Designing a minibinder against a methyltransferase domain protein

The target was a methyltransferase type 11 domain-containing protein.

Target sequence: MTSPVPVAVEQASLRRTTRRRHFRDDIRDVRIALADSYMAERTGRFEWRAERYRAALDAMQELGLNHNQTVLDIGAGWTELDAVLRTDGRWRGRYIPVDFGVDGTDLETWTSPRSVDFAVALEIIEHLRDPWRLVDELQRTAPAVIVSVPNPETTDVLGMDDDHKTVIHRAELEDRGFVVSDRTFYGGFYSAGLPDALLAIWCASPTSVTHTPPATPMYRRGMMPADPTLTPRRGDQ

Starting minibinder: MDDDDLLKLTEEEYEDYQAKVKEMTGGKTYSKEEIEKGLNKLIDEADERGLYGMFEEDPKEAAFNIIFLLVYKLKAL

Modelled complex:
Amino acid sequence: MTSPVPVAVEQASLRRTTRRRHFRDDIRDVRIALADSYMAERTGRFEWRAERYRAALDAMQELGLNHNQTVLDIGAGWTELDAVLRTDGRWRGRYIPVDFGVDGTDLETWTSPRSVDFAVALEIIEHLRDPWRLVDELQRTAPAVIVSVPNPETTDVLGMDDDHKTVIHRAELEDRGFVVSDRTFYGGFYSAGLPDALLAIWCASPTSVTHTPPATPMYRRGMMPADPTLTPRRGDQ
Amino acid sequence: MDDDDLLKLTEEEYEDYQAKVKEMTGGKTYSKEEIEKGLNKLIDEADERGLYGMFEEDPKEAAFNIIFLLVYKLKAL
């Protein structure tokens, strides 16, 4: 016996190395996939995909997001929120992604191992059979919680995505102390142009936060000259 | 980080990436070296965060997300 490394550890290392090599090869070959991805079905998708992350950034900035704070991102996907926070928000704090499809975390049972300053769950709790267990966990984990879901007042939530399991209503969020606003995160595509998402913001100390406007320069997203050109939204004429 | 591990693009690959970035940014252009730098940052972050295998499940979605993230990496340069 001259190998101190267990077979399971060696096999895990080989799988990681193989996956890293495949990801680099996939990036090199993206141009083949991109020819299909830039078909008409992708027109405008960048702008309205970015809108949900910008809305979360705006909300956190209004609530006093600073560089000493920690943001927990539930259902982080490709960690797009982090990219938006770092670039558009010029934020340097700590970002913690949680994504079940990537790291094996089951959000139906997940519990936070720590307290954070912001917990964010964008377009994810509608995928759960018990979204309210997770919402309760987030409200226990952070003094500020930001959630977004498809808007059932304007969309067929279960019909728009086979992976949607639960319809989440404005009143259910409001009953839990969230302040809810209408947003368009799906380009109006499923809603005949009406606002297709609910953005819900909760604070443990609502009187100190609910009526505090953001610092003036960050309120309007005016620091992003290209934002209007990348936003998929078109207002009704 | 070993330079031999860095992604280098052919001129054709660069032109494809630059065209997509230009479309998504409303006309901005970046050098081949800048796009390579952004892509290598994405590779490092994906490795650090365990974001493997998504391209195999849905290549069109993965390609879109790669360009989305690349735009933000380039904005940070």
């Amino acid at each position: 016996m001259t190998s101190p490394v267990p077979v399971a550890v060696e096999q895990a290392s080989l799988r990681r190395t193989t996956r890293r090599r495949h990801f680099r090869d996939d990036i090199r070959d993206v141009r083949i996939a991109l020819a299909d991805s830039y078909m008409a079905e992708r027109t405008g998708r960048f702008e309205w995909r970015a809108e949900r992350y910008r809305a979360a950034l705006d909300a956190m900035q209004e609530l006093g997001l600073n560089h000493n704070q920690t943001v927990l991102d539930i259902g982080a996907g490709w960690t797009e929120l982090d990219a938006v926070l770092r670039t558009d928000g010029r934020w340097r704090g700590r970002y913690i992604p949680v994504d079940f499809g990537v790291d094996g975390t089951d959000l139906e049972t997940w519990t936070s191992p720590r307290s954070v300053d912001f917990a964010v769950a964008l377009e994810i709790i509608e995928h759960l059979r018990d979204p309210w267990r997770l919402v309760d966990e987030l409200q226990r984990t952070a003094p500020a919680v930001i959630v977004s879901v498809p808007n059932p007042e304007t969309t067929d939530v279960l019909g728009m995505d086979d992976d949607h399991k639960t319809v989440i209503h404005r009143a259910e969020l409001e009953d839990r102390g969230f302040v809810v606003s209408d947003r368009t995160f799906y380009g109006g595509f499923y809603s005949a142009g009406l606002p297709d998402a609910l953005l819900a913001i909760w604070c443990a100390s609502p009187t100190s936060v609910t009526h505090t406007p953001p610092a003036t320069p960050m309120y309007r997203r005016g620091m992003m000259p290209a934002d209007p050109t990348l936003t998929p939204r078109r207002g009704d004429q | 980080m070993d330079d031999d591990d860095l992604l280098k693009l052919t001129e054709e690959e660069y032109e494809d990436y630059q065209a997509k970035v230009k479309e998504m940014t409303g006309g901005k252009t970046y050098s081949k070296e800048e796009i390579e730098k952004g892509l290598n940052k994405l590779i490092d972050e994906a490795d650090e965060r365990g974001l493997y295998g998504m391209f195999e499940e849905d290549p069109k979605e993965a390609a879109f997300n790669i360009i989305f993230l690349l735009v933000y990496k380039l904005k940070a340069l």

All structures and binding outcomes described here were predicted by computation rather than measured.

In silico, the first variant, Glu12→Lys + Lys75→Asn, lowered affinity for the target. In the starting binder, Glu12 formed a salt bridge with target Arg31, and Lys75 formed one with target Asp88. The new Lys12 found no lasting partner, while Asn75 merely rested against target Thr87. Giving up these charge pairs probably contributed, even though binder Glu13 picked up a bridge to target Arg31. The starting design remained the current lead.

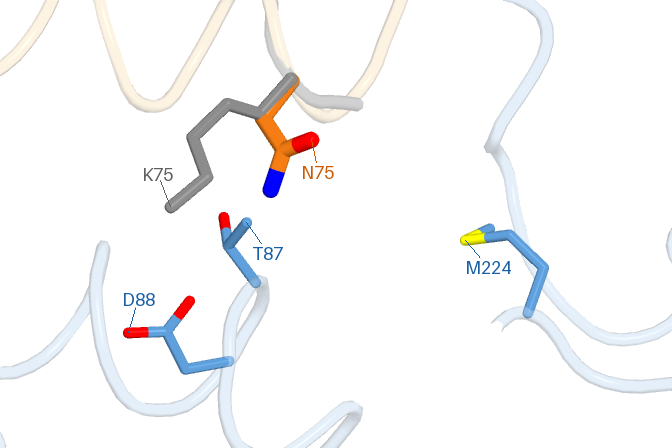
Binder Lys75→Asn, with the old side chain in gray, the new one in orange, and target Thr87, Asp88 and Met224 in blue. Here and below, any dashes link polar atoms that lie close in one sampled model; the text follows the consensus of the predictions, so the two can differ.

The predicted effect of Glu13→Leu + Ala63→Trp + Phe68→Arg on binding was strongly unfavorable. This variant could not be placed reliably on the target, so only the old contacts offered clues. Binder Glu13 had paired with target Arg28, Ala63 had sat against target Val30 and Leu34, and Phe68 had nestled among target residues including Phe46 and Tyr53. Adding bulk and charge at those nonpolar contacts may have disrupted the fit of the binder's fourth helix.

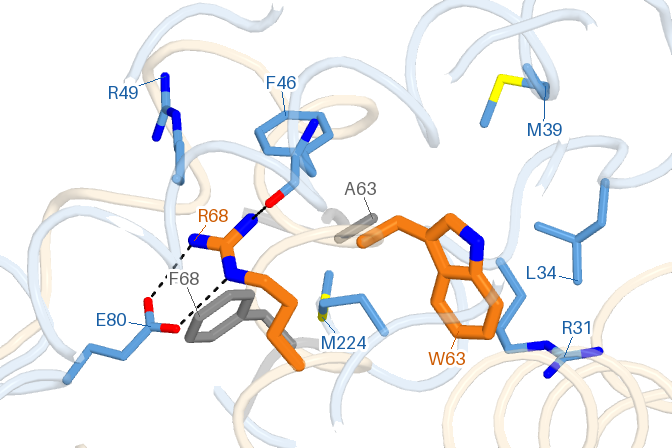
Binder Phe68→Arg and Ala63→Trp, with target residues including Leu34, Phe46, Arg49 and Glu80.

With Ile43→Gly + Phe64→Glu, the modelled binder appeared to hold the target less tightly. Ile43, in its second helix, had lain against target Arg20, Phe23, Arg24 and Ile27, and glycine had no side chain to replace it. Binder Glu64 made a salt bridge to target Arg42 but gave up the old ring's packing against target Arg45, Phe46 and Arg49. The binder also shifted. The new charge pair apparently could not repay the lost nonpolar surface.

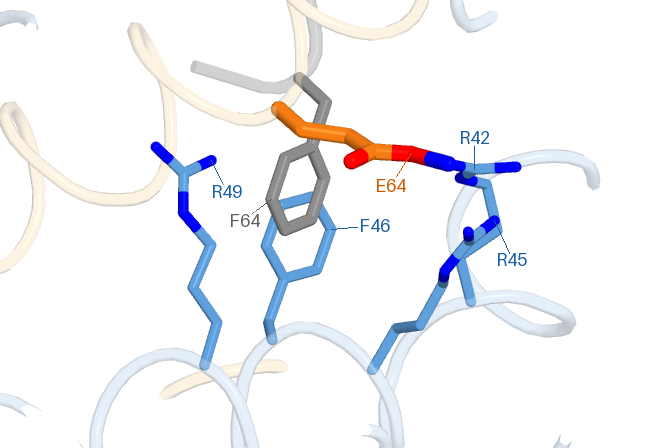
Binder Phe64→Glu, with target Arg42, Arg45, Phe46 and Arg49.

For Leu7→Phe + Phe55→His, the computed binding verdict was unfavorable. Binder Phe7 kept leucine's contact with target Arg28 and added Ile27. Binder His55 hydrogen-bonded to target Asp26, which phenylalanine had only touched, and to the backbone of target His22. These local gains did not explain the result, though the cost may have fallen elsewhere, since binder Phe64, Ile67 and Val71 each lost some packing.

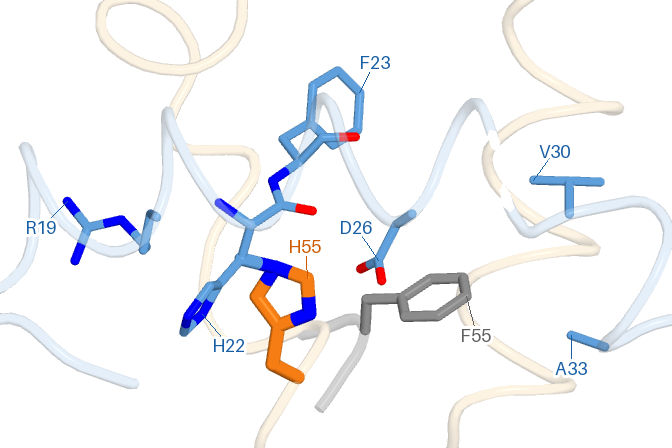
Binder Phe55→His, with target residues including His22, Phe23 and Asp26.

Lys20→Leu + Phe55→Ile was predicted to raise affinity, and this variant became the current lead. In the binder's first helix, Leu20 retained lysine's contact with target Leu34 and also reached target Met39. In the third helix, Ile55 stayed against target Asp26 while adding the target's Phe23 and Trp78. Both mutations brought aliphatic side chains onto hydrophobic surface, a plausible source of the gain, although their contributions could not be separated.

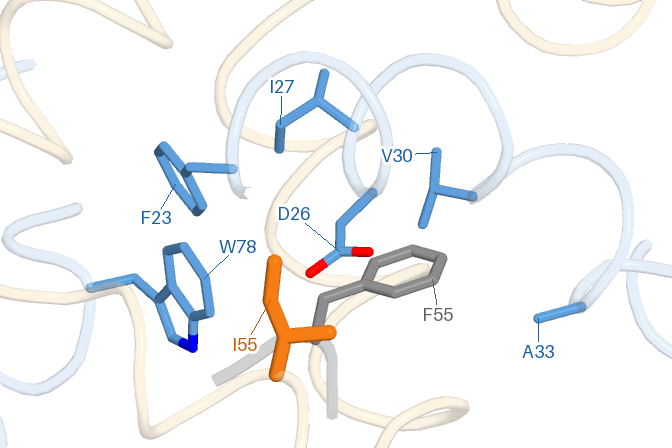
Binder Phe55→Ile, with target residues including Phe23, Asp26 and Trp78.

The calculation for Arg49→Ile + Leu51→Phe + Ile55→Tyr showed a strongly unfavorable effect on binding. Binder Arg49 had made a hydrogen bond to target Thr79 and a salt bridge to target Asp82, neither of which isoleucine could supply. Binder Phe51 lay against target Phe23 and Trp78, but Tyr55 lost touch with those same rings. The larger aromatic side chains seemed a poor exchange for the current lead's polar anchor and isoleucine packing.

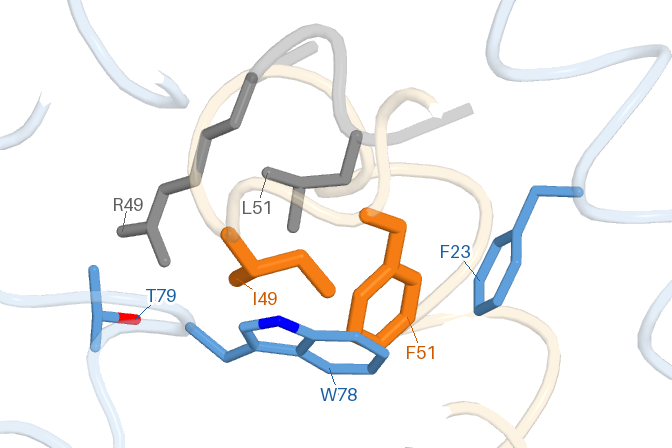
Binder Arg49→Ile and Leu51→Phe, with target Phe23, Trp78 and Thr79 and the old binder overlaid on the new pose.

With Leu7→Phe + Glu23→Lys + Met54→Lys, the binder was predicted to bind more tightly, and all three mutations joined the current lead. Binder Lys54 kept methionine's contact with target Trp78 and added a salt bridge to target Asp99, a combination suited to a long side chain with a charged tip. Binder Phe7 again reached target Ile27, while position 23 only grazed the target before and after. Phe7 had also appeared in a losing variant, so its own value remained uncertain.

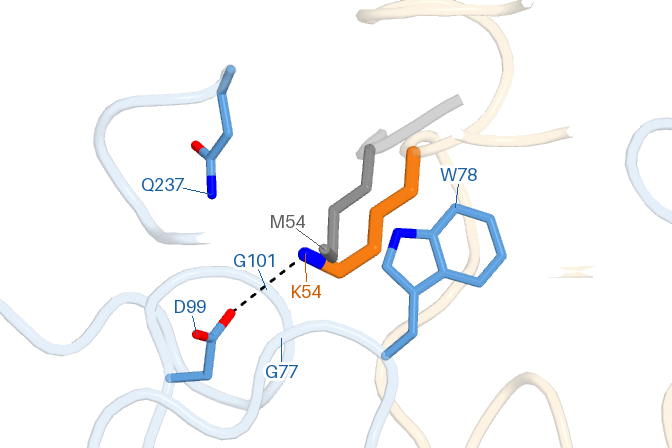
Binder Met54→Lys, with target residues including Gly77, Trp78 and Asp99.

For Asp47→Glu + Ile67→Leu, the predicted binding verdict was about neutral, and the current lead stayed as it was. Binder Asp47 had only brushed target Arg16, whereas the longer Glu47 formed a salt bridge with target Arg20. Binder Leu67 made fuller contact with target Leu34. These gains may have been offset, as binder Glu45 came near the similarly charged target Asp82 and binder Ile43 and Leu51 lost some packing.

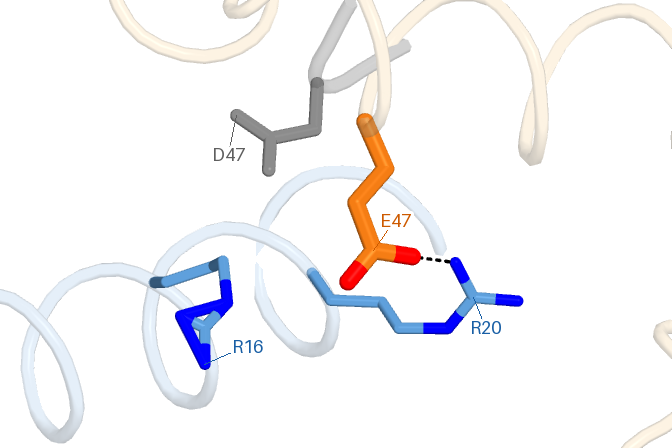
Binder Asp47→Glu, with target Arg16 and Arg20.

In silico, Met24→Tyr + Pro59→Ala + Phe68→Met sharply lowered affinity. No trustworthy arrangement of the complex emerged. In the current lead, binder Met24 and Phe68 both leaned on target Phe46, while binder Pro59 had little contact with the target. Reshaping two side chains around the same target ring could have spoiled the fit, but removing the proline might also have affected the binder's own structure.

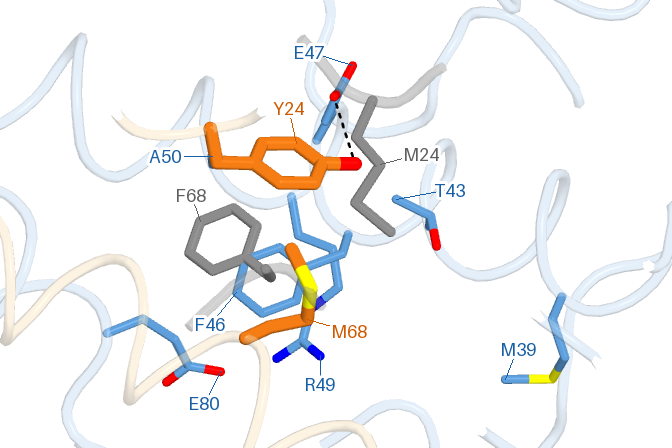
Binder Phe68→Met and Met24→Tyr, with target residues including Met39, Phe46 and Arg49.

The computed effect of Ala63→Val + Phe68→Arg on binding was strongly unfavorable. Binder Arg68 found a salt bridge with target Glu80, but it lost phenylalanine's packing against target Ala50 and Tyr53 and brought positive charge near target Arg42 and Arg49. Binder Val63 traded target Leu34 for Ala33, and binder Asn65 lost its hydrogen bond to target Arg49. Despite the nearby acid, this patch probably suited a neutral ring better than arginine.

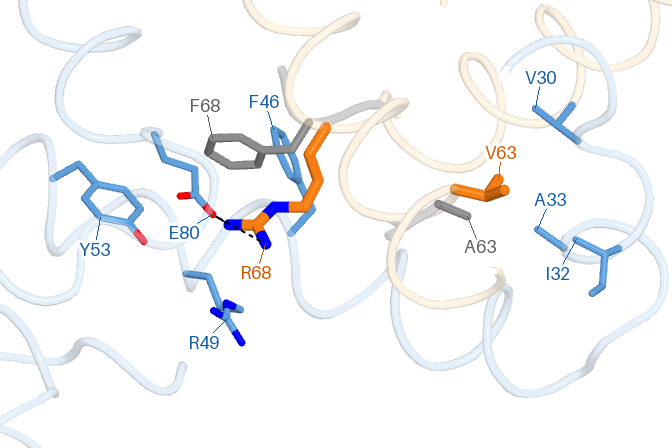
Binder Phe68→Arg and Ala63→Val, with target residues including Val30, Phe46, Arg49 and Glu80.

With Glu13→Val + Lys54→Arg + Glu57→Arg, the modelled binder appeared to bind far less tightly. Binder Val13 still touched target Arg31 but could not reproduce glutamate's salt bridges to target Arg28 and Arg31. Binder Arg54 preserved the bridge to target Asp99 and added a hydrogen bond to the backbone of target Gly77, while position 57 had no consistent partner either way. Losing the acid at position 13 was therefore the likeliest cause, though it was not tested alone.

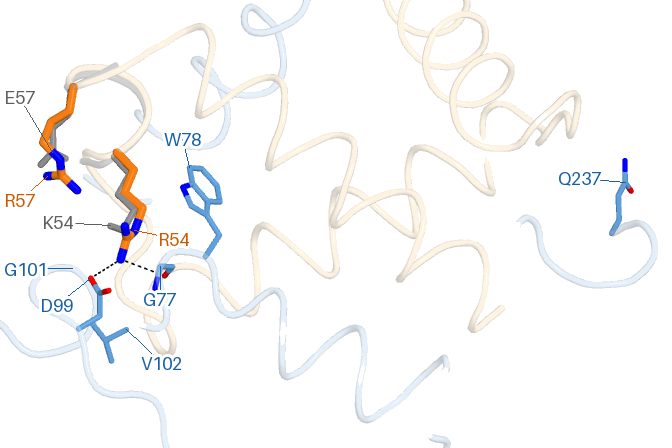
Binder Lys54→Arg and Glu57→Arg, with target residues including Gly77, Trp78 and Asp99.

For Leu51→Val + Glu61→Gly + Ala76→Lys, the computed verdict on binding was strongly unfavorable. Glycine erased binder Glu61's salt bridges to target Arg45 and Arg49, and may also have loosened the fourth helix. The shorter binder Val51 scarcely reached target Trp78, where leucine had packed against both that ring and target Phe23. Binder position 76 stayed peripheral, suggesting that the other two mutations mattered more.

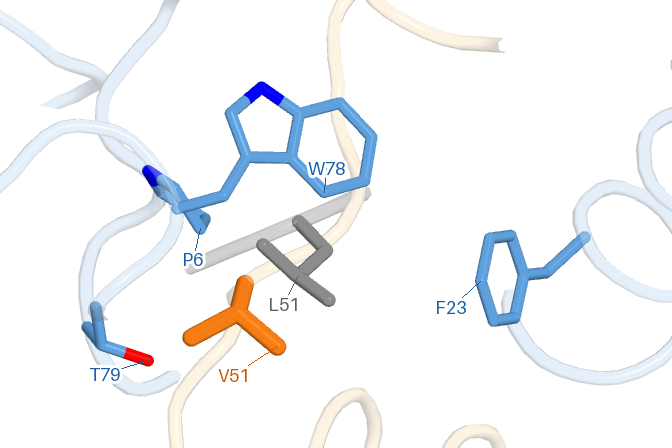
Binder Leu51→Val, with target residues including Phe23, Trp78 and Thr79.

Asp16→Pro + Glu61→Tyr was predicted to lower affinity for the target. Binder Asp16 had formed a salt bridge with target Arg31, and proline removed it while introducing a residue that helices tolerate poorly. Binder Tyr61 hydrogen-bonded to target Arg49 in place of glutamate's salt bridges. Both mutations withdrew negative charge from target arginines, which plausibly explained the decline.

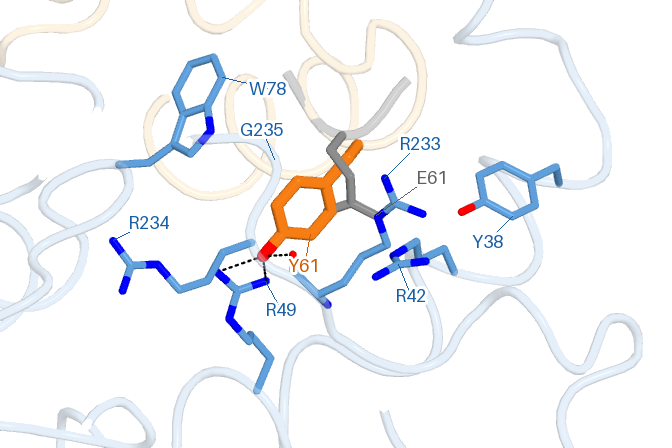
Binder Glu61→Tyr, with target residues including Tyr38, Arg42 and Arg49.

The prediction for Asp47→Glu + Tyr52→Glu + Gly53→Lys showed a favorable effect on binding, making this variant the current lead. Binder Glu47 paired with target Arg20 and lay against target Phe23. Binder Glu52 kept tyrosine's contacts with target Arg19 and Phe23, though not Arg20, and placed an acid beside this basic stretch. Binder Lys53 hydrogen-bonded to the backbone of target Val102, where glycine had made no lasting contact. Since Asp47→Glu had earlier been part of a neutral variant, the gain may have depended on its new companions.

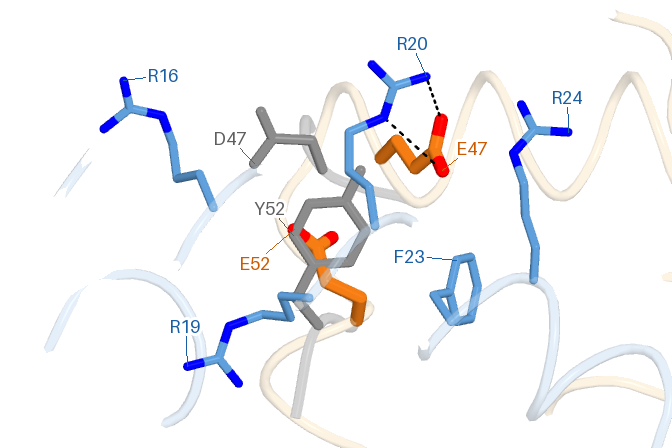
Binder Tyr52→Glu and Asp47→Glu, with target residues including Arg19, Arg20 and Phe23.

With Tyr17→Gly + Glu57→Leu + Lys75→Arg, the binder was predicted to bind less tightly. Glycine removed binder Tyr17's hydrogen bond to the backbone of target Ile27. Binder Arg75 lost lysine's salt bridge to target Asp88 while staying near the positive target Arg54. Binder Leu57 did remove a negative charge from beside target Asp99, but any relief was apparently too small to cover those losses.

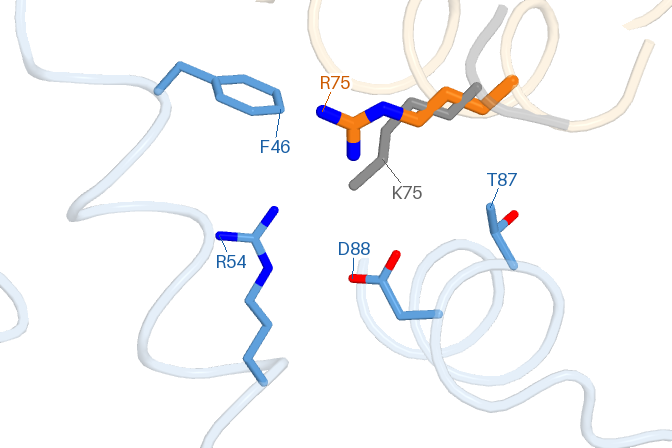
Binder Lys75→Arg, with target Phe46, Arg54, Thr87 and Asp88.

For Lys54→Pro + Ala63→Lys, the modelled binding verdict was strongly unfavorable. Binder Lys54 had rested against target Gly77, Trp78 and Val102 and paired with target Asp99. Proline kept none of this and may have distorted the third helix. Binder Lys63 gained a salt bridge to target Asp29 but gave up alanine's contact with target Leu34. Once again, a new charge pair did not seem to make up for what was removed.

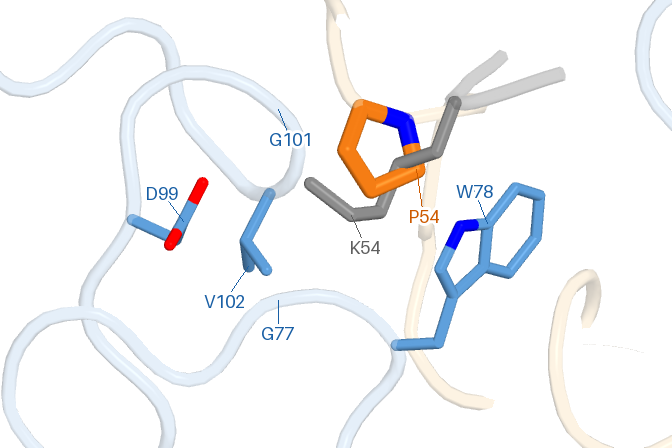
Binder Lys54→Pro, with target residues including Trp78, Asp99 and Val102.

In silico, Lys23→Tyr + Glu61→Ala + Tyr72→Lys greatly reduced affinity. The binder's position was too uncertain for new contacts to be read. Previously, binder Lys23 had touched target Thr43, and Glu61 had bridged target Arg42 and Arg49. Binder Tyr72 had packed against target Phe46, Ala83, Val84 and Thr87 while hydrogen-bonding to target Arg54 and Asp88. Losing that versatile ring along with the acid probably undermined the fourth helix's hold.

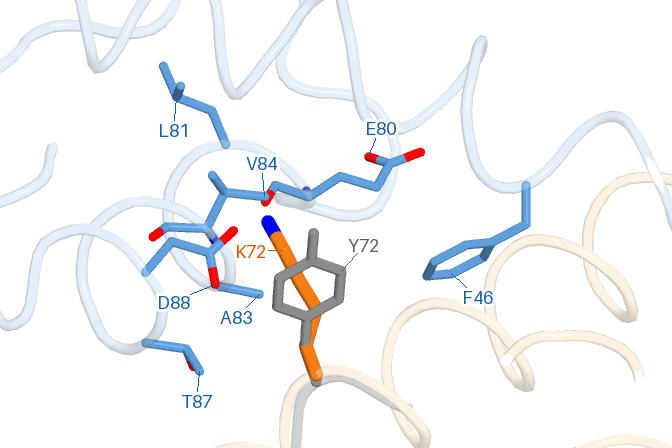
Binder Tyr72→Lys, overlaid on the earlier design's pose, with target residues including Phe46, Val84 and Asp88.

The best design overall carried Leu7→Phe + Lys20→Leu + Glu23→Lys + Asp47→Glu + Tyr52→Glu + Gly53→Lys + Met54→Lys + Phe55→Ile. Its predicted binding was far better than that of the starting design, and its interface was modelled with confidence.

Final minibinder: MDDDDLFKLTEEEYEDYQALVKKMTGGKTYSKEEIEKGLNKLIDEAEERGLEKKIEEDPKEAAFNIIFLLVYKLKAL

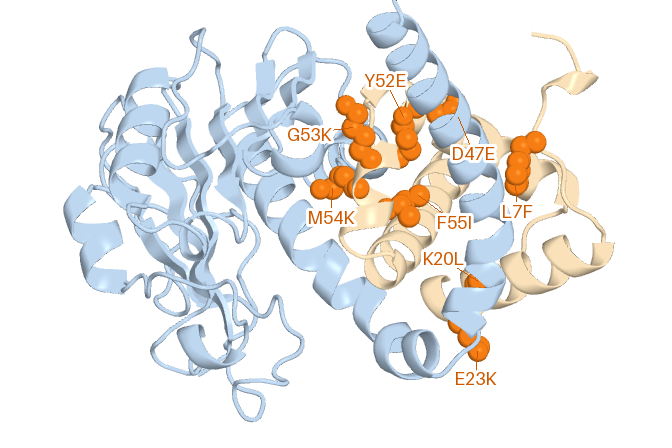
The final complex, with the target in pale blue, the binder in pale orange, and side chains that differ from the start as orange spheres.

Because mutations always came in groups, the preferences at individual positions remained inferences. The predictions favored keeping the binder's fourth helix intact, with aromatic Phe64, Phe68 and Tyr72 around target Phe46 and a small Ala63 against target Val30 and Leu34. They also favored aliphatic side chains on other hydrophobic patches: binder Leu20 on target Leu34, binder Ile43 on target Phe23 and Ile27, and binder Leu51 and Ile55 on target Trp78.

Around that core, the predictions favored complementary charge. Acids at binder positions 13, 16, 47 and 61 met the target's Arg20, Arg28, Arg31, Arg42 and Arg49, while binder Arg49, Lys54 and Lys75 paired with target Asp82, Asp99 and Asp88, respectively. Binder Tyr17 and Lys53 added hydrogen bonds to the target backbone.

The predictions disfavored variants that put charge in place of the core aromatics, enlarged binder position 63, stripped the acid from position 13 or 61, or replaced contacting helix residues with glycine or proline. The designs they favored added hydrophobic packing or matched charges while leaving those anchors in place.